Reading a minibinder interface on a TfoX domain

The binder covers a surface of strands and loops on a bacterial TfoX N-terminal domain-containing protein, where aromatic side chains lie among lysines and stretches of exposed backbone. The binder itself is a three-helix miniprotein of 89 residues. Every structure and binding outcome here comes from computation, with nothing measured in the laboratory.

Target sequence: MIEVKVNPYRDKLESLLKKVRPRLSSTHNLEFKKCFGAVAGYVNGNIFISCGKFGVALKLPPEALAMLFKEKGVKPLKYFPNGHVKKEYAVLSQHILNEPARLKKLVNKSIKFSQK

Starting binder: NKEEEEFFSKADYLIDAIERDPSSISLREEFLRVIESFLNYAISEYRENYDSMSPKRRRYLKALIKAFKEFEKGLKEQIEELKEAAAAQ

Modelled complex:
Amino acid sequence: MIEVKVNPYRDKLESLLKKVRPRLSSTHNLEFKKCFGAVAGYVNGNIFISCGKFGVALKLPPEALAMLFKEKGVKPLKYFPNGHVKKEYAVLSQHILNEPARLKKLVNKSIKFSQK
Amino acid sequence: NKEEEEFFSKADYLIDAIERDPSSISLREEFLRVIESFLNYAISEYRENYDSMSPKRRRYLKALIKAFKEFEKGLKEQIEELKEAAAAQ
Repeated sequence: MIEVKVNPYRDKLESLLKKVRPRLSSTHNLEFKKCFGAVAGYVNGNIFISCGKFGVALKLPPEALAMLFKEKGVKPLKYFPNGHVKKEYAVLSQHILNEPARLKKLVNKSIKFSQK
Repeated sequence: NKEEEEFFSKADYLIDAIERDPSSISLREEFLRVIESFLNYAISEYRENYDSMSPKRRRYLKALIKAFKEFEKGLKEQIEELKEAAAAQ
């Protein structure tokens, strides 16, 4: 047990996942871990989502990223200023976060991608 | 700048490594050493060359120093939490 402290990024991820109810089998183990001033979500030890000062980022395959980066408000993920862009991630716009059906599809795709 | 490029290359590697092994104390300790070395460089560069720097360079270094001091605090807290968890087992 690492920590029991209240963490707003963990709360945001938990609330998001409760809202979208991603497709998880009985063999999928969902965990949250602190990373670099953020909280990351893992399924079976593989990261798929991260939340921090940058917002909410999903790890996604290249074709999904290409489509997302065409939209306003979607940004590449950087953990620190002038740092390198983290490949395979997109920081979601508030518009996408407010579209539950679309967000669920992206989260499911992210979980599937993380298991490969 | 070569020093900055080497730091970001090491930081990127360590971020990816910790994402794959999030319970690793040793990876975080290595990252802490890399950050402390970079902070020593960046603070010295800022103080020693302030008057000869462009305003853009001053803002860049100040932002990096602030960001990585915060990052350093976070890593130290995570290391302490992980050590306490290991001792409780």

Each candidate carries one binder mutation and is compared with the parent, the best design up to that point. A mutation is carried forward only if it improves on the parent.

What does p.Asp16Tyr do in helix 1?

Result: It is predicted to weaken binding. Asp16 forms a salt bridge with target Lys86, whereas tyrosine only grazes that lysine, and binder Phe8 also loses contact with target Phe80. The missing charge pair is the likely cost.

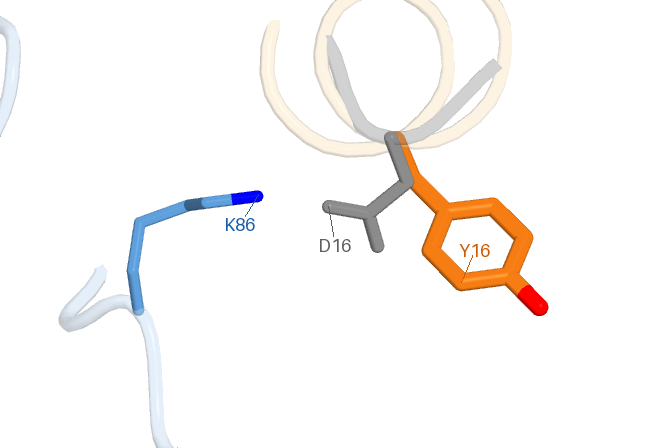
The p.Asp16Tyr site with target Lys86, showing the old side chain in gray, the new one in orange and the target in blue. These views use one predicted model apiece and draw its polar contacts as dashes; a bond that most other predictions lack is treated as absent in the text.

How does p.Phe71Ile fare in helix 3?

Result: Predicted binding stays about the same. Isoleucine keeps the contact with target Phe36 and adds one with target Phe80, suggesting that a nonpolar side chain can serve here without a ring.

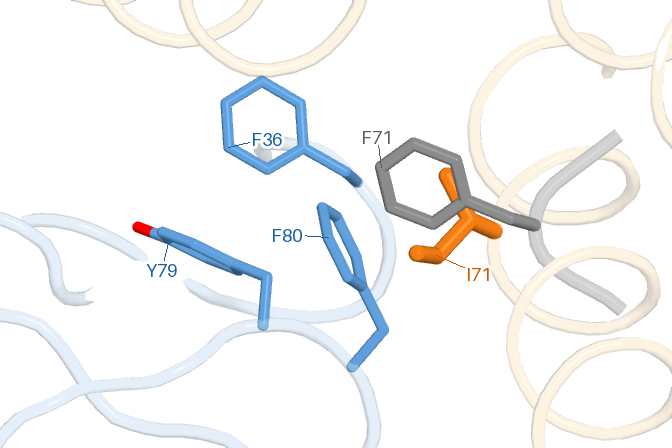
The p.Phe71Ile site with target Phe36, Tyr79 and Phe80.

What follows from p.Gln78Glu, also in helix 3?

Result: This mutation is predicted to strengthen binding, and the candidate becomes the parent. Glutamine only brushes the target from Lys34 to Gly37. Glutamate lies against Lys34 and Cys35 and hydrogen-bonds to the backbone of Phe36 and Gly37, plausibly because a carboxylate is a good acceptor for backbone NH groups. Target Lys34 also gains a hydrogen bond from binder Arg28 to its backbone and closer contact with binder Glu81.

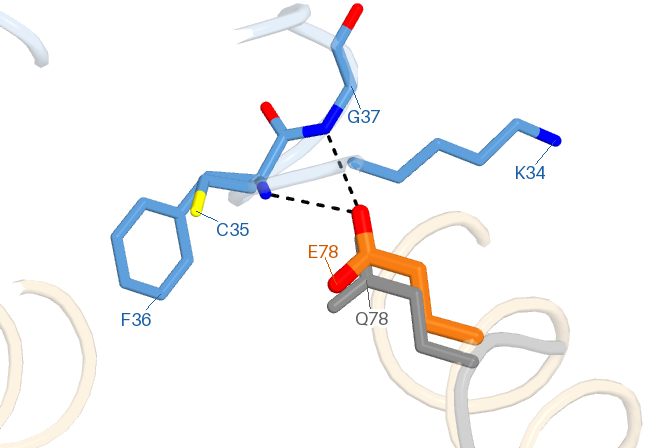
The p.Gln78Glu site with target Lys34, Cys35, Phe36 and Gly37.

What happens when p.Glu78Lys reverses that charge?

Result: Binding is predicted to weaken greatly. The candidate cannot be placed reliably on the target, so its contacts are unknown. Lysine cannot accept the hydrogen bonds that glutamate does, and it may also repel target Lys34.

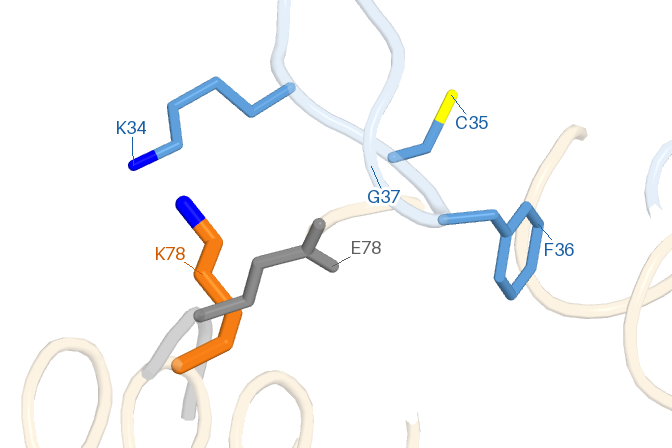
The p.Glu78Lys site with target Lys34, Cys35, Phe36 and Gly37.

How does p.Phe31Ala in helix 2 compare?

Result: The prediction is essentially unchanged. Alanine still touches target Phe36, while binder Ala11, Leu64 and Phe71 gain contacts with target Phe80, Pro81 and Tyr79, respectively. Binder Glu19 loses a salt bridge to target Lys59. These shifts may offset one another, and the ring appears dispensable.

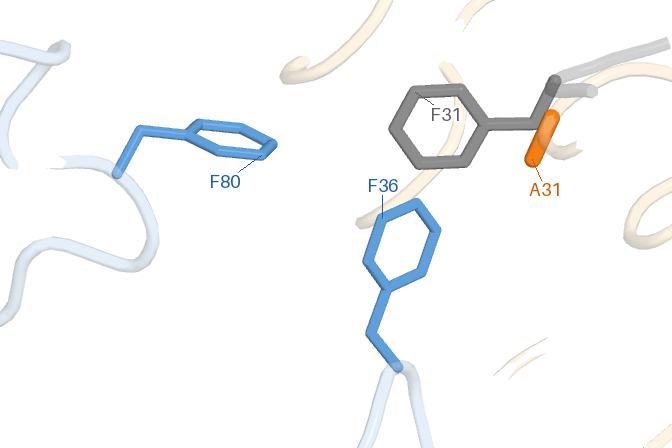
The p.Phe31Ala site with target Phe36 and Phe80.

What does p.Ile15Phe bring to helix 1?

Result: Weaker binding is predicted. Ile15 nestles among target Phe36, Tyr79, Phe80 and Lys86, and phenylalanine keeps only the aromatic partners. Binder Phe8 also parts from target Gly83, and binder Glu19 from target Lys59. The larger ring probably fits this space less well.

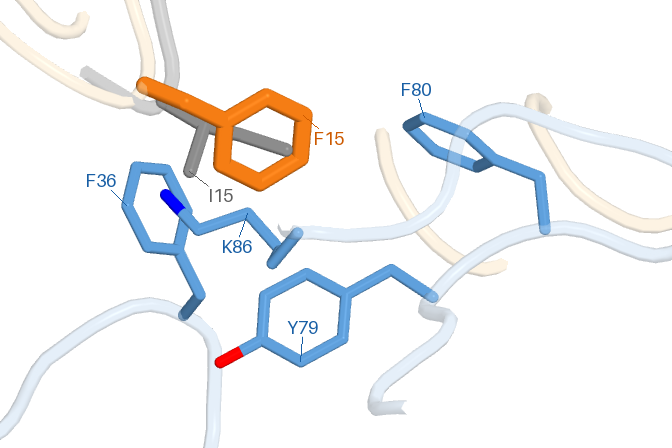
The p.Ile15Phe site with target Phe36, Tyr79, Phe80 and Lys86.

What is the effect of p.Ala88Ser at the end of helix 3?

Result: Predicted binding holds level. Neither side chain makes lasting contact with the target, which likely explains why the added hydroxyl matters so little.

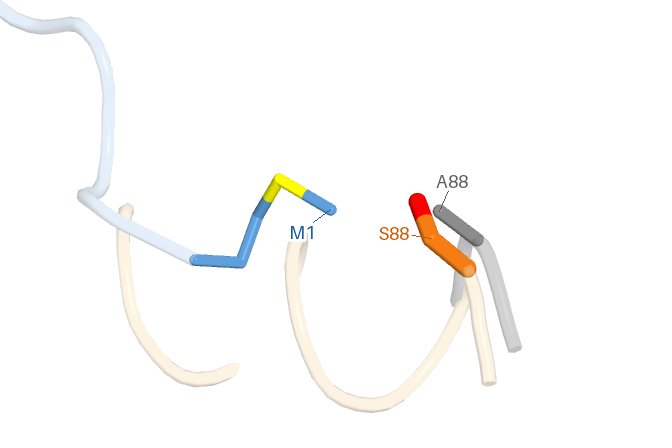
The p.Ala88Ser site with target Met1.

How does p.Phe31His fare in helix 2?

Result: The change is predicted to weaken binding. Histidine still meets target Phe36, but binder Glu78 loses its hydrogen bond to the backbone of target Gly37. Since alanine is tolerated here, the likely problem is a polar group beside the target's nonpolar ring.

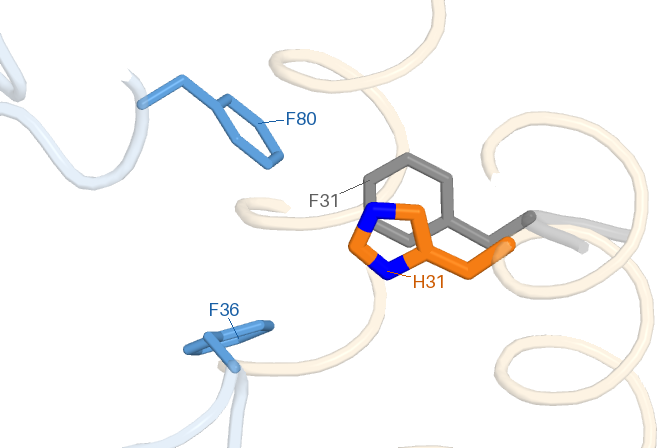
The p.Phe31His site with target Phe36 and Phe80.

What does p.Glu70Gln do in helix 3?

Result: It leaves predicted binding much as it is. Neither residue holds a consistent target contact in this comparison, so the charge seems to contribute little in this parent.

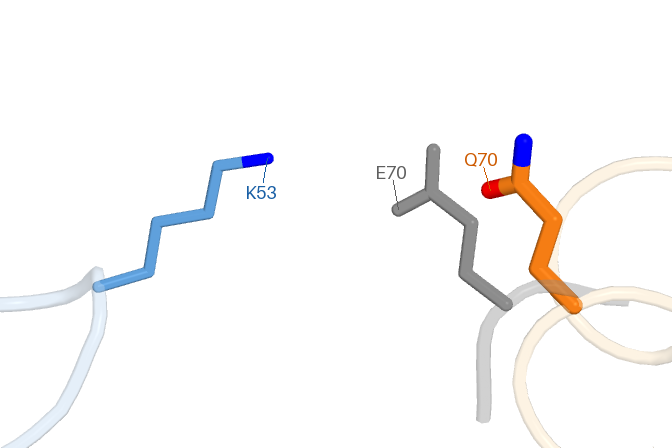
The p.Glu70Gln site with target Lys53.

What comes of p.Ile15Tyr in helix 1?

Result: Binding is expected to weaken. Tyrosine keeps isoleucine's aromatic partners and trades target Lys86 for Cys35. New contacts appear elsewhere, including hydrogen bonds to target Tyr79 and Asn82, but binder Glu78 loses its bond to target Gly37 and binder Glu19 its salt bridge to target Lys59. As with phenylalanine, extra bulk seems to unsettle the surrounding interface.

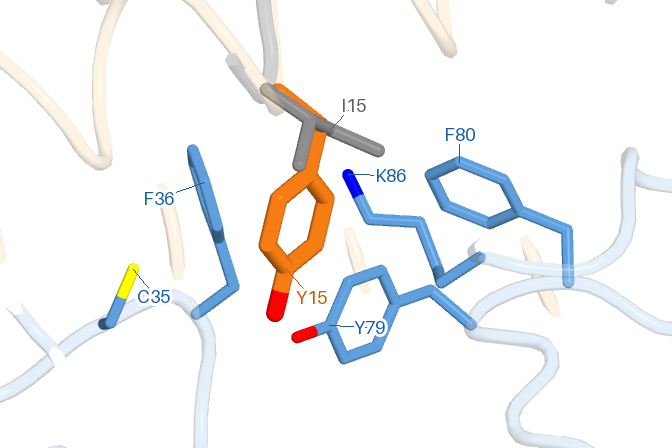
The p.Ile15Tyr site with target Cys35, Phe36, Tyr79, Phe80 and Lys86.

How does p.Glu19His, late in helix 1, compare?

Result: Stronger binding is predicted, so His19 joins Glu78 in the parent. Glutamate makes salt bridges with target Lys59 and Lys86 and a hydrogen bond to target Tyr89. Histidine gives these up and settles against target Cys35 and Phe36, keeping the contact with Ile47 and the backbone hydrogen bond with Tyr42. Nearby, binder Asp12 gains a backbone hydrogen bond with target Lys86. A compact, mostly neutral ring may suit this partly nonpolar spot better than a charge does.

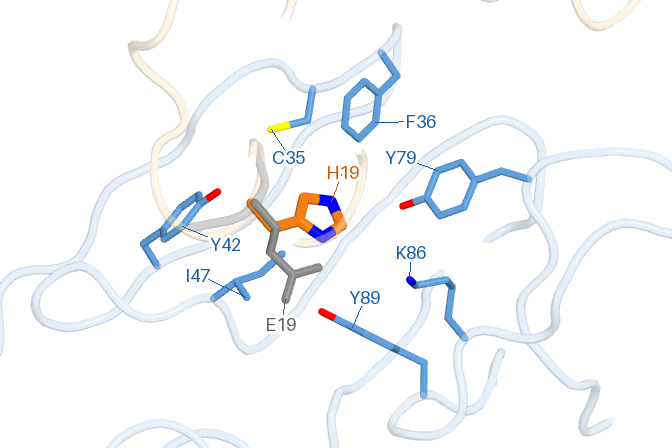
The p.Glu19His site with target Cys35, Phe36, Tyr42, Ile47, Tyr79, Lys86 and Tyr89.

What happens with p.Asp12Lys in helix 1?

Result: The mutation is predicted to weaken binding. Both side chains rest against target His84, but lysine loses aspartate's salt bridge and backbone hydrogen bond with target Lys86. Replacing an attractive pair with like charges is the probable cause.

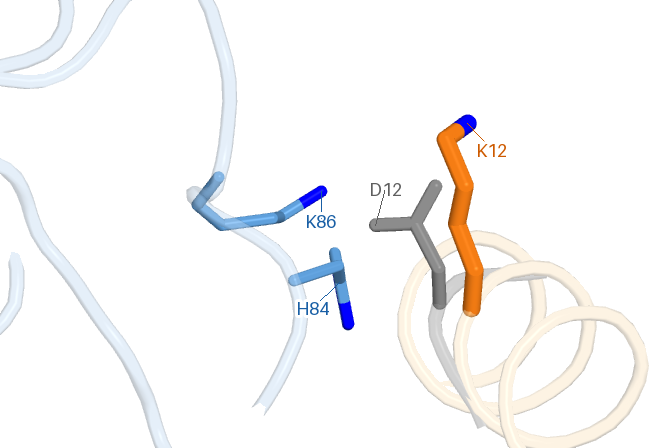
The p.Asp12Lys site with target His84 and Lys86.

What does p.His19Tyr do in the same helix?

Result: Predicted binding weakens. Tyrosine retains histidine's contacts and also reaches target Ala40 and Tyr79. Further along the helix, however, binder Phe7 leaves target Phe80, and binder Phe8 leaves target Gly83 and His84. The longer side chain may shift the helix, so that local gains come at a cost elsewhere.

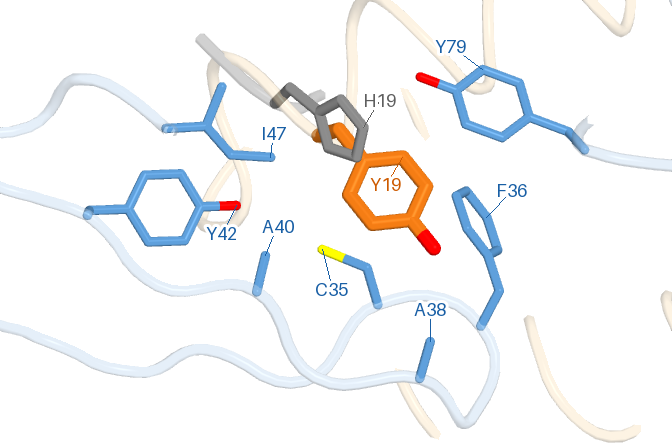
The p.His19Tyr site with target Cys35, Phe36, Ala38, Ala40, Tyr42, Ile47 and Tyr79.

What is the effect of p.Phe31Tyr in helix 2?

Result: It is predicted to weaken binding sharply. Tyrosine touches target Phe80 as well as Phe36, while binder His19 exchanges its contact with target Phe36 for one with Tyr79. Taken with the alanine and histidine candidates, this suggests that polar groups are costly to bury here, although the contacts alone do not explain so large a drop.

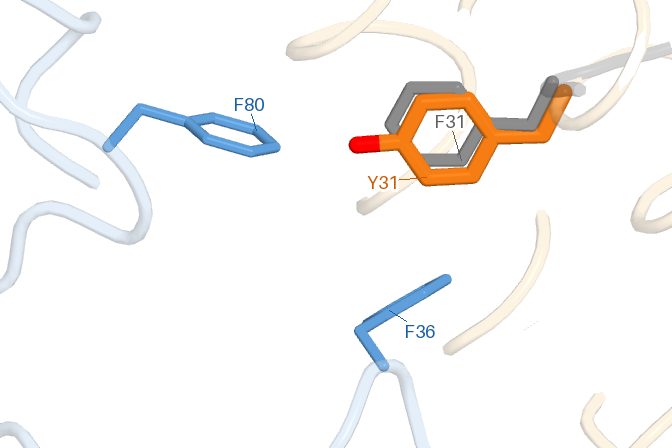
The p.Phe31Tyr site with target Phe36 and Phe80.

How does p.Phe68Ala fare in helix 3?

Result: Binding is predicted to strengthen, and Ala68 is carried forward. Phe68 presses against target Phe80, which alanine hardly reaches. Binder Leu64 and Ala67 now switch from target Pro81 to Phe80, so removing the ring may let the helix sit more comfortably against this loop.

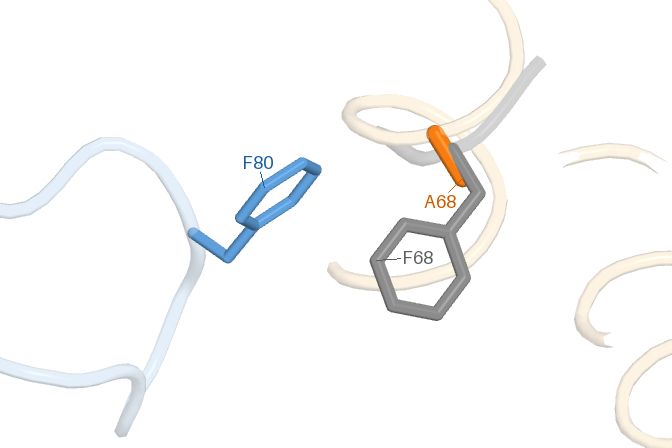
The p.Phe68Ala site with target Phe80.

What follows from p.Ile15Lys in helix 1?

Result: The prediction is for weaker binding. Lysine touches target Phe36 and Tyr79, as isoleucine does in this parent. Binder Asp12 gains a hydrogen bond to target His84 but loses its links to target Lys86. A positive charge is probably ill suited to a nonpolar site so near that lysine.

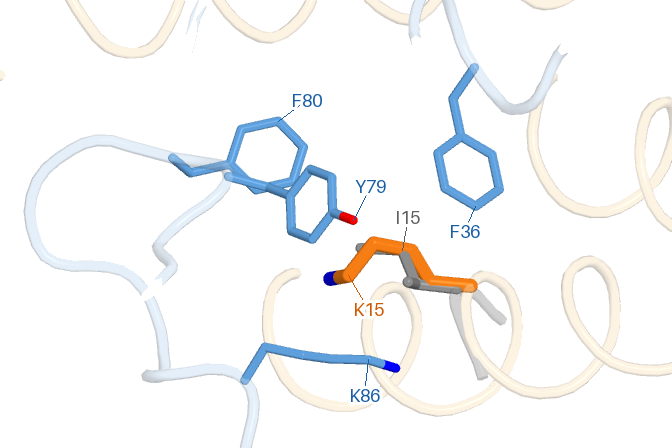
The p.Ile15Lys site with target Phe36, Tyr79, Phe80 and Lys86.

What happens when p.His19Glu restores the starting residue in helix 1?

Result: This is predicted to weaken binding greatly. The binder adopts a different pose, with glutamate pairing with target Lys53 and touching Pro81 in place of histidine's partners Cys35, Phe36, Tyr42 and Ile47. The loss exceeds the earlier gain from the opposite mutation, perhaps because the pose depends more on His19 once Ala68 is present.

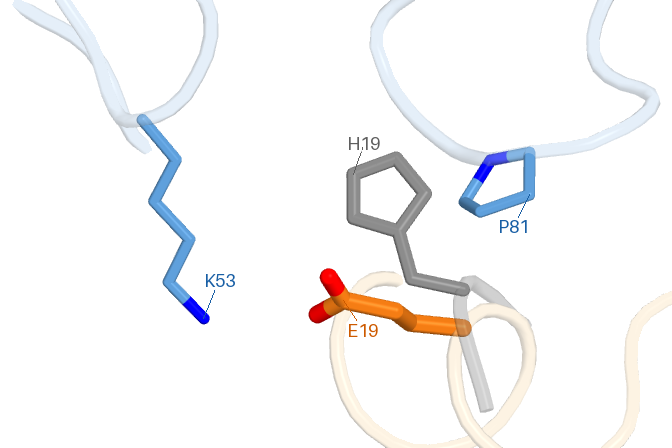
The p.His19Glu site with target Lys53 and Pro81, with the old binder laid onto the new pose.

The best design overall is p.Glu19His/p.Phe68Ala/p.Gln78Glu. It is predicted to bind far more strongly than the starting binder, and its interface is modelled with confidence.

Final binder: NKEEEEFFSKADYLIDAIHRDPSSISLREEFLRVIESFLNYAISEYRENYDSMSPKRRRYLKALIKAAKEFEKGLKEEIEELKEAAAAQ

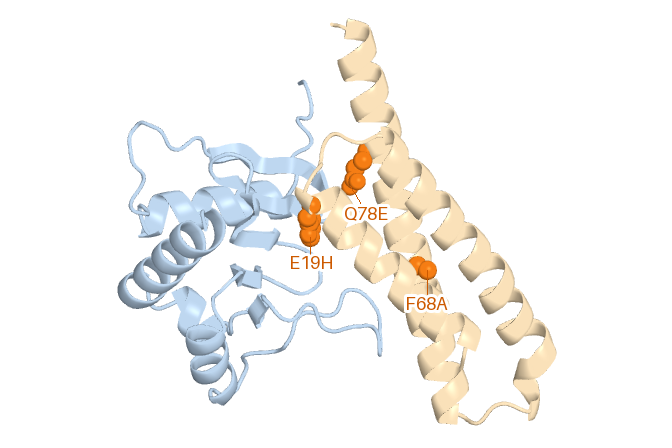
The whole final complex, with the target in pale blue, the binder in pale orange and side chains that differ from the start as orange spheres.

The predictions favor a binder that covers target Phe36, Tyr79 and Phe80 with well-fitted nonpolar side chains. On the binder, that means isoleucine at position 15, a small alanine at 68, phenylalanine or alanine at 31, and phenylalanine or isoleucine at 71. Around this core, they favor binder His19 against target Cys35, Phe36 and Ile47, binder Glu78 at the backbone of target Phe36 and Gly37, and binder Asp12 and Asp16 facing target Lys86. Binder positions 70 and 88 tolerate the mild changes tried. The choices to avoid are aromatic bulk or positive charge at 15, polar rings at 31, glutamate or tyrosine at 19, tyrosine at 16, and lysine at 12 or 78.